The binder covered a largely nonpolar stretch of helix on its target, a nucleoid-associated protein from Elusimicrobiota, together with a neighbouring patch near the target's C-terminus. Methionine, alanine and phenylalanine made up much of this surface, with a few charged side chains among them.

Target sequence: MELFKMAKEAMSMRSKFSEMDKKLKAHILDIEYKGIKIKVNAKNEFLELSIPDDLLKESKDKIEKVVLNAFSEASKKSQEVMAEEAKKITGGLKIPGM

Starting sequence of the 73-residue minibinder: SEVFLRLLRFLLRLVNSLIRKFQAAVAKDPGSEEYRSTLAELKKFRRGIVADVEREEADDAAVRALRGGRQPN

Predicted structure:
């Protein structure tokens, strides 16, 4: 009796997880950090990088430091969006590592 | 992605648990079409989940190969 309801609920989760994965991949974030522009989706996949010409006039060490910080900021935002979406889908579920 | 793979693996564990419970229910009531039908549906569903897990594991392996073996965290 409860088993049939649990079975139906479990079989509905696959589509919810697939839909969430598609939403995260399609959710593009445009991050700007000290003139650097990065496009990253909510699955932490980096799509574009743009370094402003003014930064290219700086030393190698300065360029590398600013670029690394830009990627760190972009990744942080991507993970925040991912966590928010996972929370919406799993609001009644306890999933390890979530 | 690691998040999607973790969700699929969690779902697989849940489905395996349900299959075991339905197998026990079928054993106690072999004439129940409802228990047998649901068990068959769960087994078909599990095959789909296993395929999704294998595809995601293969995608992760391919990405690591292109990146020169970058370690997962």
């Amino acid at each position: 009796m409860e088993l049939f309801k649990m079975a139906k609920e479990a079989m509905s989760m696959r589509s919810k997880f697939s839909e969430m994965d598609k939403k995260l991949k399609a959710h593009i974030l445009d991050i700007e950090y000290k003139g650097i522009k990065i496009k990253v989706n909510a699955k932490n996949e980096f799509l574009e990088l743009s370094i402003p010409d003014d930064l290219l006039k700086e030393s190698k060490d300065k360029i590398e430091k600013v670029v690394l910080n830009a990627f760190s900021e972009a990744s942080k935002k991507s993970q925040e969006v991912m966590a928010e979406e996972a929370k919406k889908i799993t609001g009644g579920l306890k999933i390890p590592g979530m | 992605s690691e998040v999607f793979l973790r969700l699929l693996r969690f779902l697989l564990r849940l489905v395996n648990s349900l299959i075991r419970k339905f197998q026990a229910a079928v054993a106690k009531d072999p004439g129940s079409e409802e228990y047998r039908s649901t068990l068959a549906e769960l087994k078909k569903f599990r095959r789909g989940i296993v395929a999704d897990v294998e595809r995601e594991e293969a995608d992760d392996a391919a990405v690591r190969a292109l990146r020169g073996g970058r370690q997962p965290n």

Structures and outcomes alike came from computation, with no assay behind any verdict.

At the start, the binder's first helix laid F4, L7, L11, L14 and F22 along the target helix, from D21 back to L3. Its second helix added L42 and F45 around target M11, and a salt bridge from D52 to target R14. Each mutant was compared with the parent sequence, meaning the best design up to that point.

## Mutant 1: S1→M/R67→L

S1→M/R67→L in the binder was expected to raise affinity for the target. R67, in the second helix, had no lasting partner, whereas leucine settled against target F71 and S72, and neighbouring L66 gained contact with target F46. Position 1 merely traded glancing contacts with target D21 and K43 for one with Q79. Nonpolar packing on the aromatic patch was the likelier cause, although neither swap was tested alone. Both were carried forward.

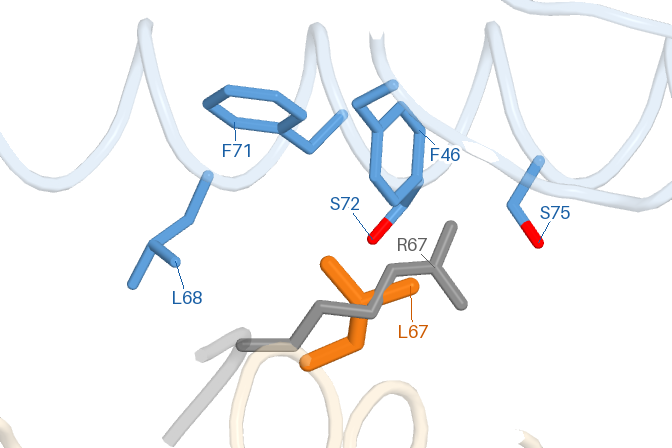
R67→L near target F46, F71 and S72, with the old binder laid onto the new pose, the old side chain gray, the new one orange and target residues blue. The close-ups each come from a single predicted structure, whose polar contacts are dashed; the text follows the consensus of the predictions, so the two can differ.

## Mutant 2: V3→L/L14→R

The takeaway for V3→L/L14→R was that predicted binding deteriorated. In the first helix, leucine at position 3 engaged target A83, A86 and M98, where valine had only grazed the surface. However, arginine at position 14 gave up leucine's hold on target A10 and just brushed M6, while binder L7 lost target M20. A charged group probably suited this nonpolar stretch poorly.

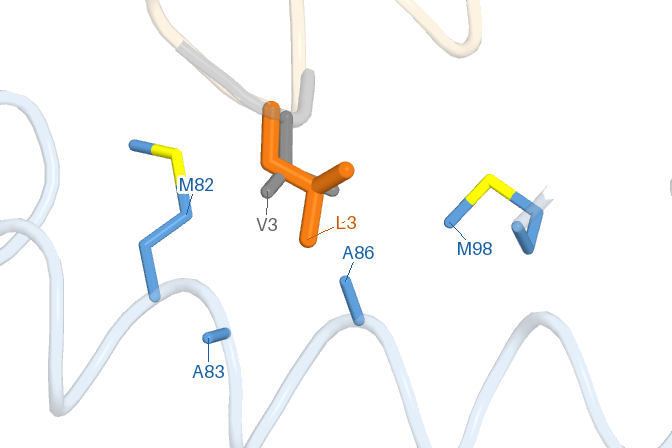
V3→L beside target M82, A83, A86 and M98.

## Mutant 3: F10→L/L66→P

Assessed for binding, the F10→L/L66→P mutant was predicted to hold the target less strongly than the parent sequence. Position 10 in the first helix shifted from target I95 to M98. Proline at 66 lost target F46, and binder L67 and L7 lost target F71 and M20, respectively. Proline cannot donate a backbone hydrogen bond, so it may have distorted the end of the second helix.

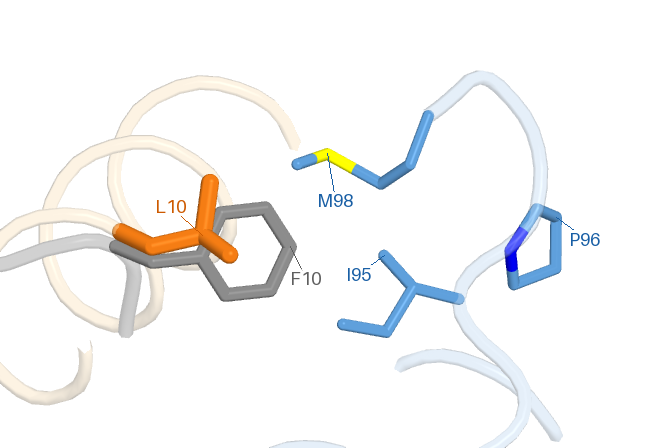
F10→L with target I95, P96 and M98.

## Mutant 4: L11→R/D52→Y

With L11→R/D52→Y, the modelled complex seemed far more loosely bound. Arginine at 11 still lay against target M13 and F17 but lost A10. Tyrosine at 52 replaced the salt bridge to target R14 with a hydrogen bond to D21. Binder F4 also left target F17 and D21, and binder I49 left R14. Putting a charge amid nonpolar contacts and removing an ion pair could each have been costly.

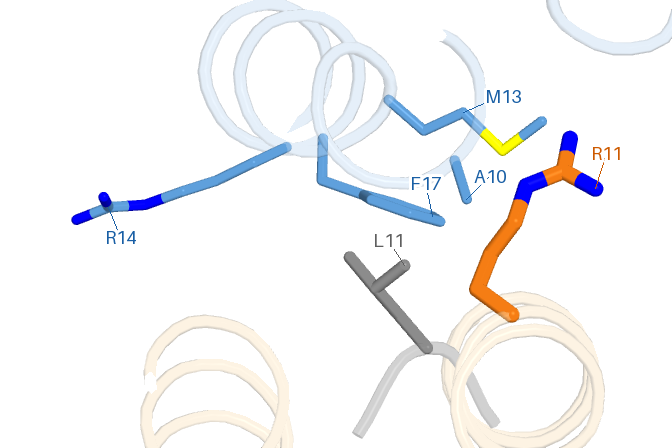
L11→R among target A10, M13, R14 and F17.

## Mutant 5: K21→E/Y35→L

In the computed complex, the K21→E/Y35→L mutant bound about as favorably as the parent sequence. Position 21 rested on target L3 despite its reversed charge, suggesting that the side chain's carbon stem made the contact. In the second helix, leucine at 35 met target F4 as tyrosine had. Neither swap was kept.

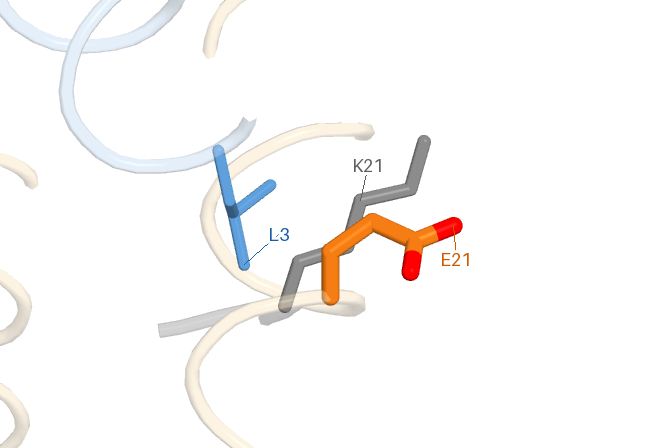
K21→E next to target L3.

## Mutant 6: L14→F/L67→A

L14→F/L67→A was expected to lower affinity. Phenylalanine at 14 retained target A10 and reached M6 as well, but alanine at 67 lost target F71 and only skimmed S72. A methyl group was probably too short to cover the surface that leucine had buried.

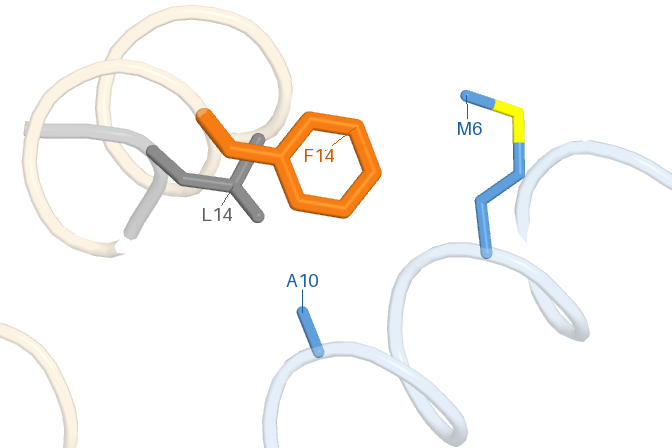
L14→F alongside target M6 and A10.

## Mutant 7: E2→S/F10→W

For E2→S/F10→W, the verdict was that predicted binding improved. F10 had leaned on target I95, while the larger tryptophan spanned M13 and F17 on the target helix and I95 and P96 on its tail. Position 2, in the binder's opening loop, met target M82 before and after. The broader ring offered a plausible explanation, though serine may also have contributed. Both swaps entered the parent sequence.

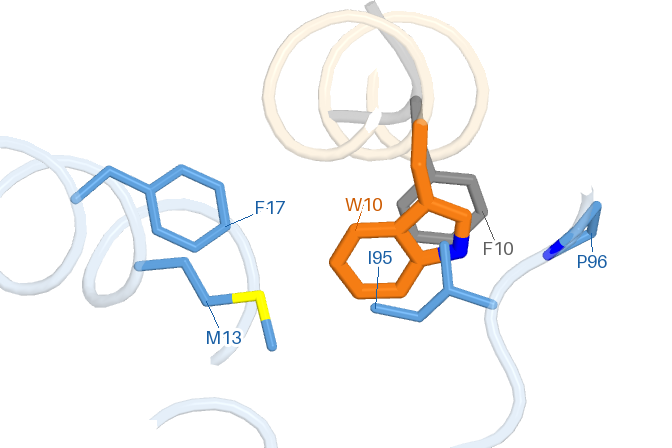
F10→W with target M13, F17, I95 and P96.

## Mutant 8: R13→E/Q71→R

The R13→E/Q71→R mutant was predicted to bind about as strongly as the parent sequence. Position 13 in the first helix lost a faint contact with target P96, and loop position 71 had no stable partner in either form. Binder L7 picked up target I95 without evident benefit. Both swaps appeared peripheral and were set aside.

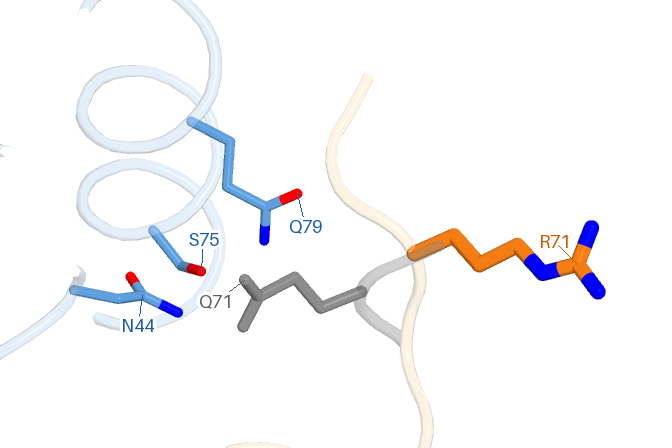
Q71→R shown with target N44, S75 and Q79.

## Mutant 9: W10→F/E56→D

With W10→F/E56→D, the predicted complex seemed more loosely bound. Phenylalanine kept target I95 and P96 but surrendered M13 and F17. In the second helix, aspartate at 56 preserved a salt bridge to target K43 and escaped the like charge of D21. Binder F4 and L8 gained contacts, but L7 lost target M20 and G48 lost a backbone hydrogen bond to target R14. Either smaller side chain could have caused this rearrangement.

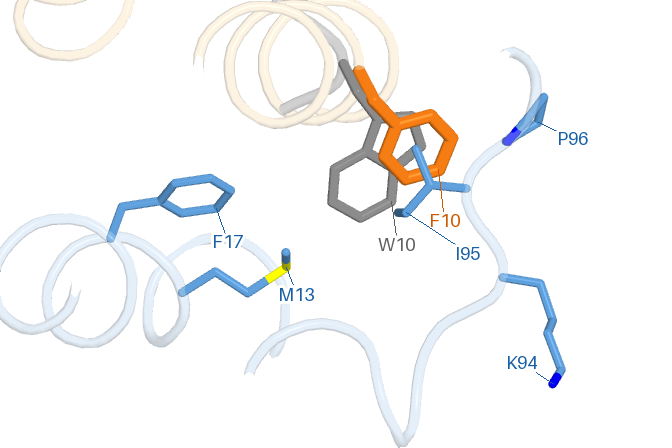
W10→F amid target M13, F17, I95 and P96.

## Mutant 10: L42→W/R70→N

As modelled, the L42→W/R70→N mutant bound less favorably than the parent sequence. L42 had fitted against target A7 and M11, whereas tryptophan met L3 and A7, and binder E41 also lost M11. In the binder's closing loop, asparagine at 70 dropped arginine's hydrogen bond to target N69. Excess bulk at one site and insufficient reach at the other were both plausible costs.

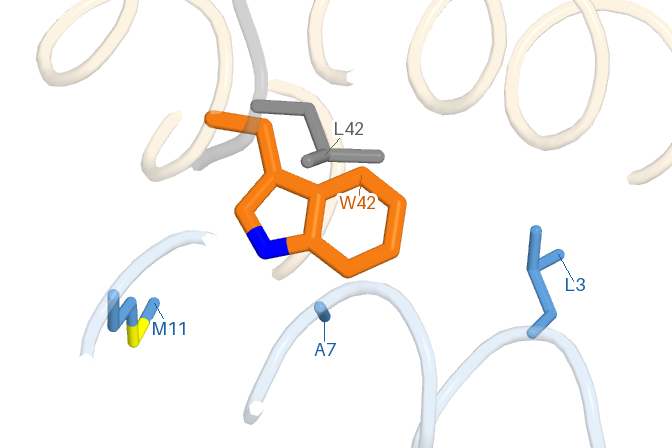
L42→W near target L3, A7 and M11.

## Mutant 11: I49→V/D59→H

I49→V/D59→H, both in the second helix, was expected to raise affinity. D59 had made no persistent contact, but histidine hydrogen-bonded to the backbone of target K43 and N44 and rested against E45. Valine at 49 had less contact with target R14 than isoleucine, while binder L11 now reached that arginine. The new attachment to the target loop seemed the likelier source of the gain. Both swaps were carried forward.

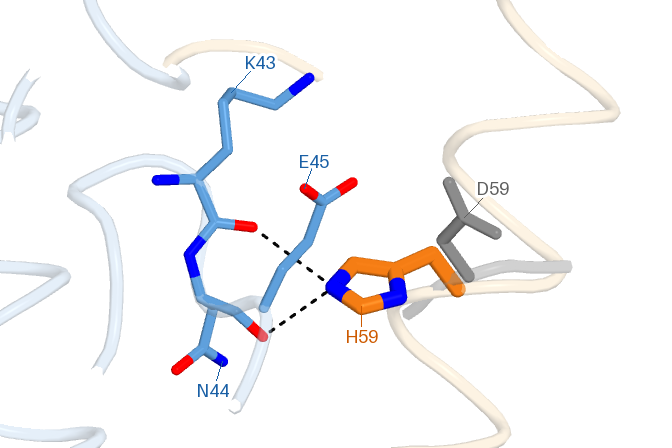
D59→H beside target K43, N44 and E45.

## Mutant 12: L11→I/V49→L

The upshot of L11→I/V49→L was that computed binding deteriorated. Isoleucine at 11 kept target M13 and F17 but lost A10 and R14, and leucine at 49 made no regular contact. Binder W10 also lost target M13, and G48 its hydrogen bond to target R14. Isoleucine is about as nonpolar as leucine but branches nearer the backbone, so shape may have mattered at position 11.

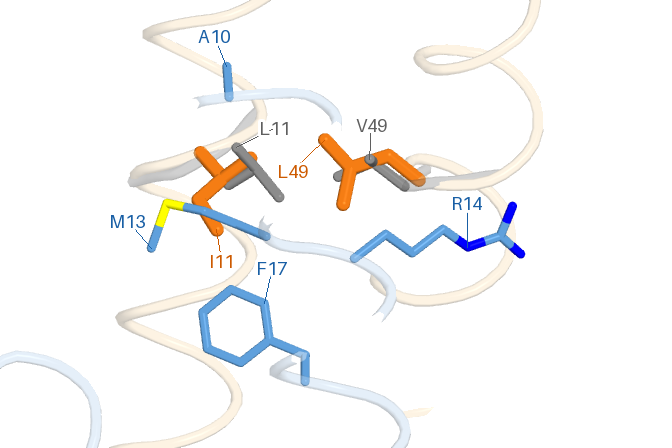
L11→I/V49→L with target A10, M13, R14 and F17.

## Mutant 13: W10→F/E41→K

When assessed, the W10→F/E41→K mutant was predicted to bind about as strongly as the parent sequence. Here tryptophan had touched target M13 and P96, and phenylalanine kept both while adding I95. Lysine at 41 loosened the contact with target M11. Unlike in mutant 9, the smaller ring still reached M13, suggesting that tryptophan itself was not essential. The parent sequence stood.

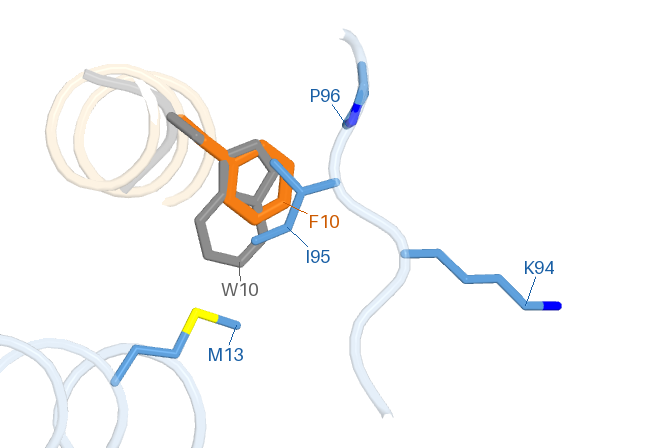
W10→F near target M13, K94, I95 and P96.

## Mutant 14: F4→Y/R6→G

With F4→Y/R6→G, the modelled complex seemed just as tightly bound. Tyrosine preserved the ring's contacts with target F17, M20, D21 and K43 and added a hydrogen bond to the F17 backbone. Glycine removed only arginine's fleeting contacts with the target tail, from I95 to M98. The effects were either small or offsetting, and neither swap was retained.

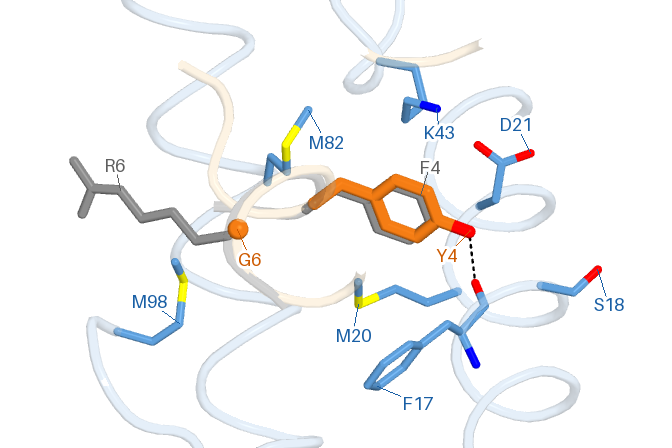
F4→Y/R6→G with target F17, M20, D21, K43 and M98.

## Mutant 15: F4→V/F22→L

In the computed complex, the F4→V/F22→L mutant bound less favorably than the parent sequence. Valine at 4 lost target F17, M20 and D21, keeping only K43. At the other end of the first helix, leucine at 22 held target L3 but lost target F4 and A7. The smaller side chains apparently could not cover what the rings had, though their separate costs remained unknown.

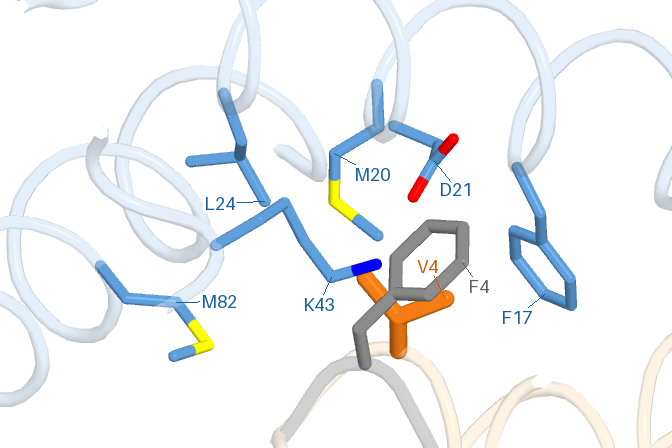
F4→V among target F17, M20, D21 and K43.

## Mutant 16: Y35→L/P72→Q

For Y35→L/P72→Q, predicted binding held steady. Leucine at 35 again maintained contact with target F4, while glutamine at 72, in the closing loop, gave up proline's contact with target K76. Neither the tyrosine ring nor the proline seemed necessary, and the parent sequence was unchanged.

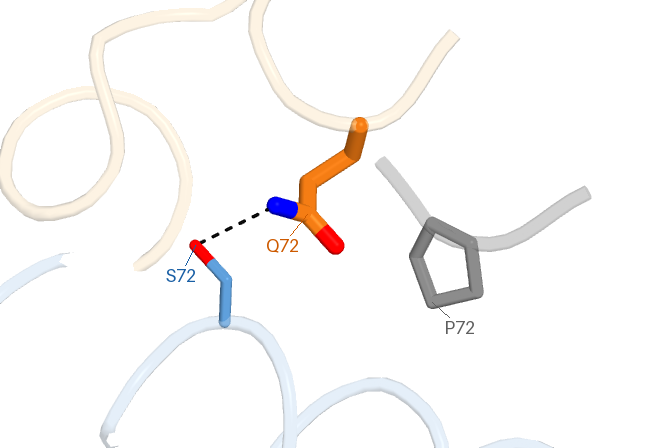
P72→Q with target S72, the old binder laid onto the new pose.

## Mutant 17: R6→I/H59→Y

The R6→I/H59→Y mutant was computed to bind about as strongly as the parent sequence. Isoleucine at 6 lay more firmly against target G97 and M98. Tyrosine at 59 kept a hydrogen bond to the backbone of target N44 but lost K43 and E45, and binder V63, L66 and L67 lost target N44, F46 and S72, respectively. Gains at the tail may have balanced these losses. Neither swap was adopted.

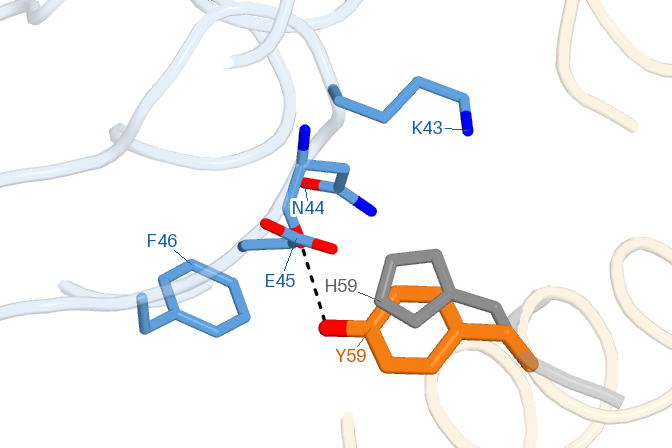
H59→Y beside target K43, N44, E45 and F46.

## Mutant 18: E56→K/L66→V

With E56→K/L66→V, the predicted complex seemed much more loosely bound. Lysine at 56 turned the salt bridge with target K43 into a meeting of like charges, and valine at 66 fell short of target F46. Binder S2, V3 and F4 also lost target M82, A83 and M20, respectively. Repulsion and lost packing may together have shifted the binder.

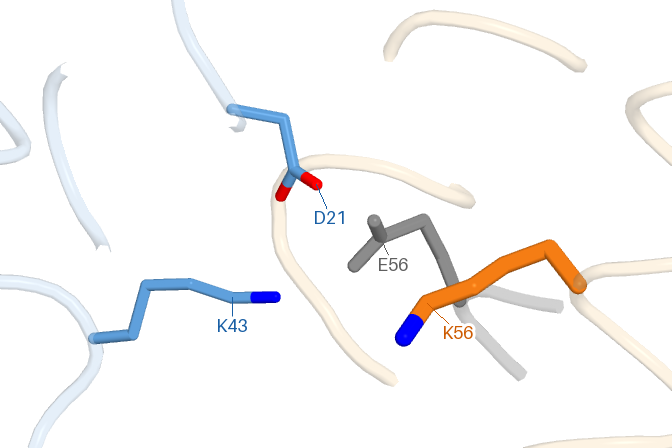
E56→K with target D21 and K43.

## What the predictions favored

The best design was mutant 11, carrying S1→M/E2→S/F10→W/I49→V/D59→H/R67→L. It ranked far above the start, and its interface was predicted with confidence.

Final sequence: MSVFLRLLRWLLRLVNSLIRKFQAAVAKDPGSEEYRSTLAELKKFRRGVVADVEREEAHDAAVRALLGGRQPN

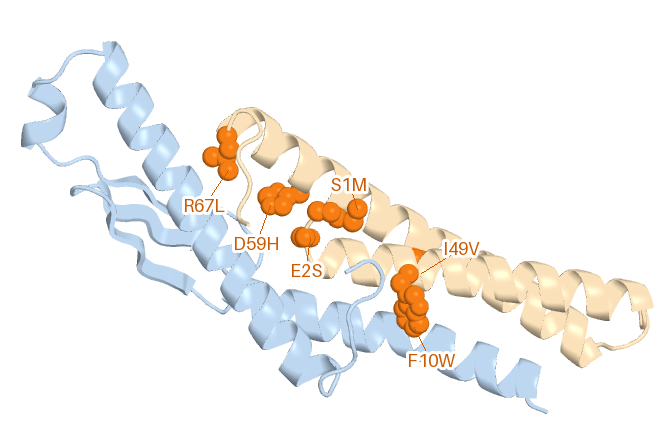
The whole final complex, with the target pale blue, the binder pale orange and side chains that differ from the start as orange spheres.

Because swaps came in pairs, preferences at single positions remained inferences. Along the binder's first helix, the predictions favored a nonpolar face: an aromatic ring at 4 against target F17 and M20, another at 10 spanning target M13 and P96, leucines at 11 and 14 over target A10, and phenylalanine at 22 beside target L3, F4 and A7.

On the second helix, they favored leucine at 42 against target M11, acidic residues at 52 and 56 opposite target R14 and K43, a hydrogen-bonding ring at 59 by the backbone of target N44, and leucines at 66 and 67 on target F46 and F71. Binder positions 6, 13, 21, 35, 41, 71 and 72 tolerated the swaps tried. The predictions disfavored designs with positive charge at 11, 14 or 56, loss of the acid at 52, isoleucine at 11, tryptophan at 42, proline at 66, or smaller side chains at 4, 22, 66 or 67.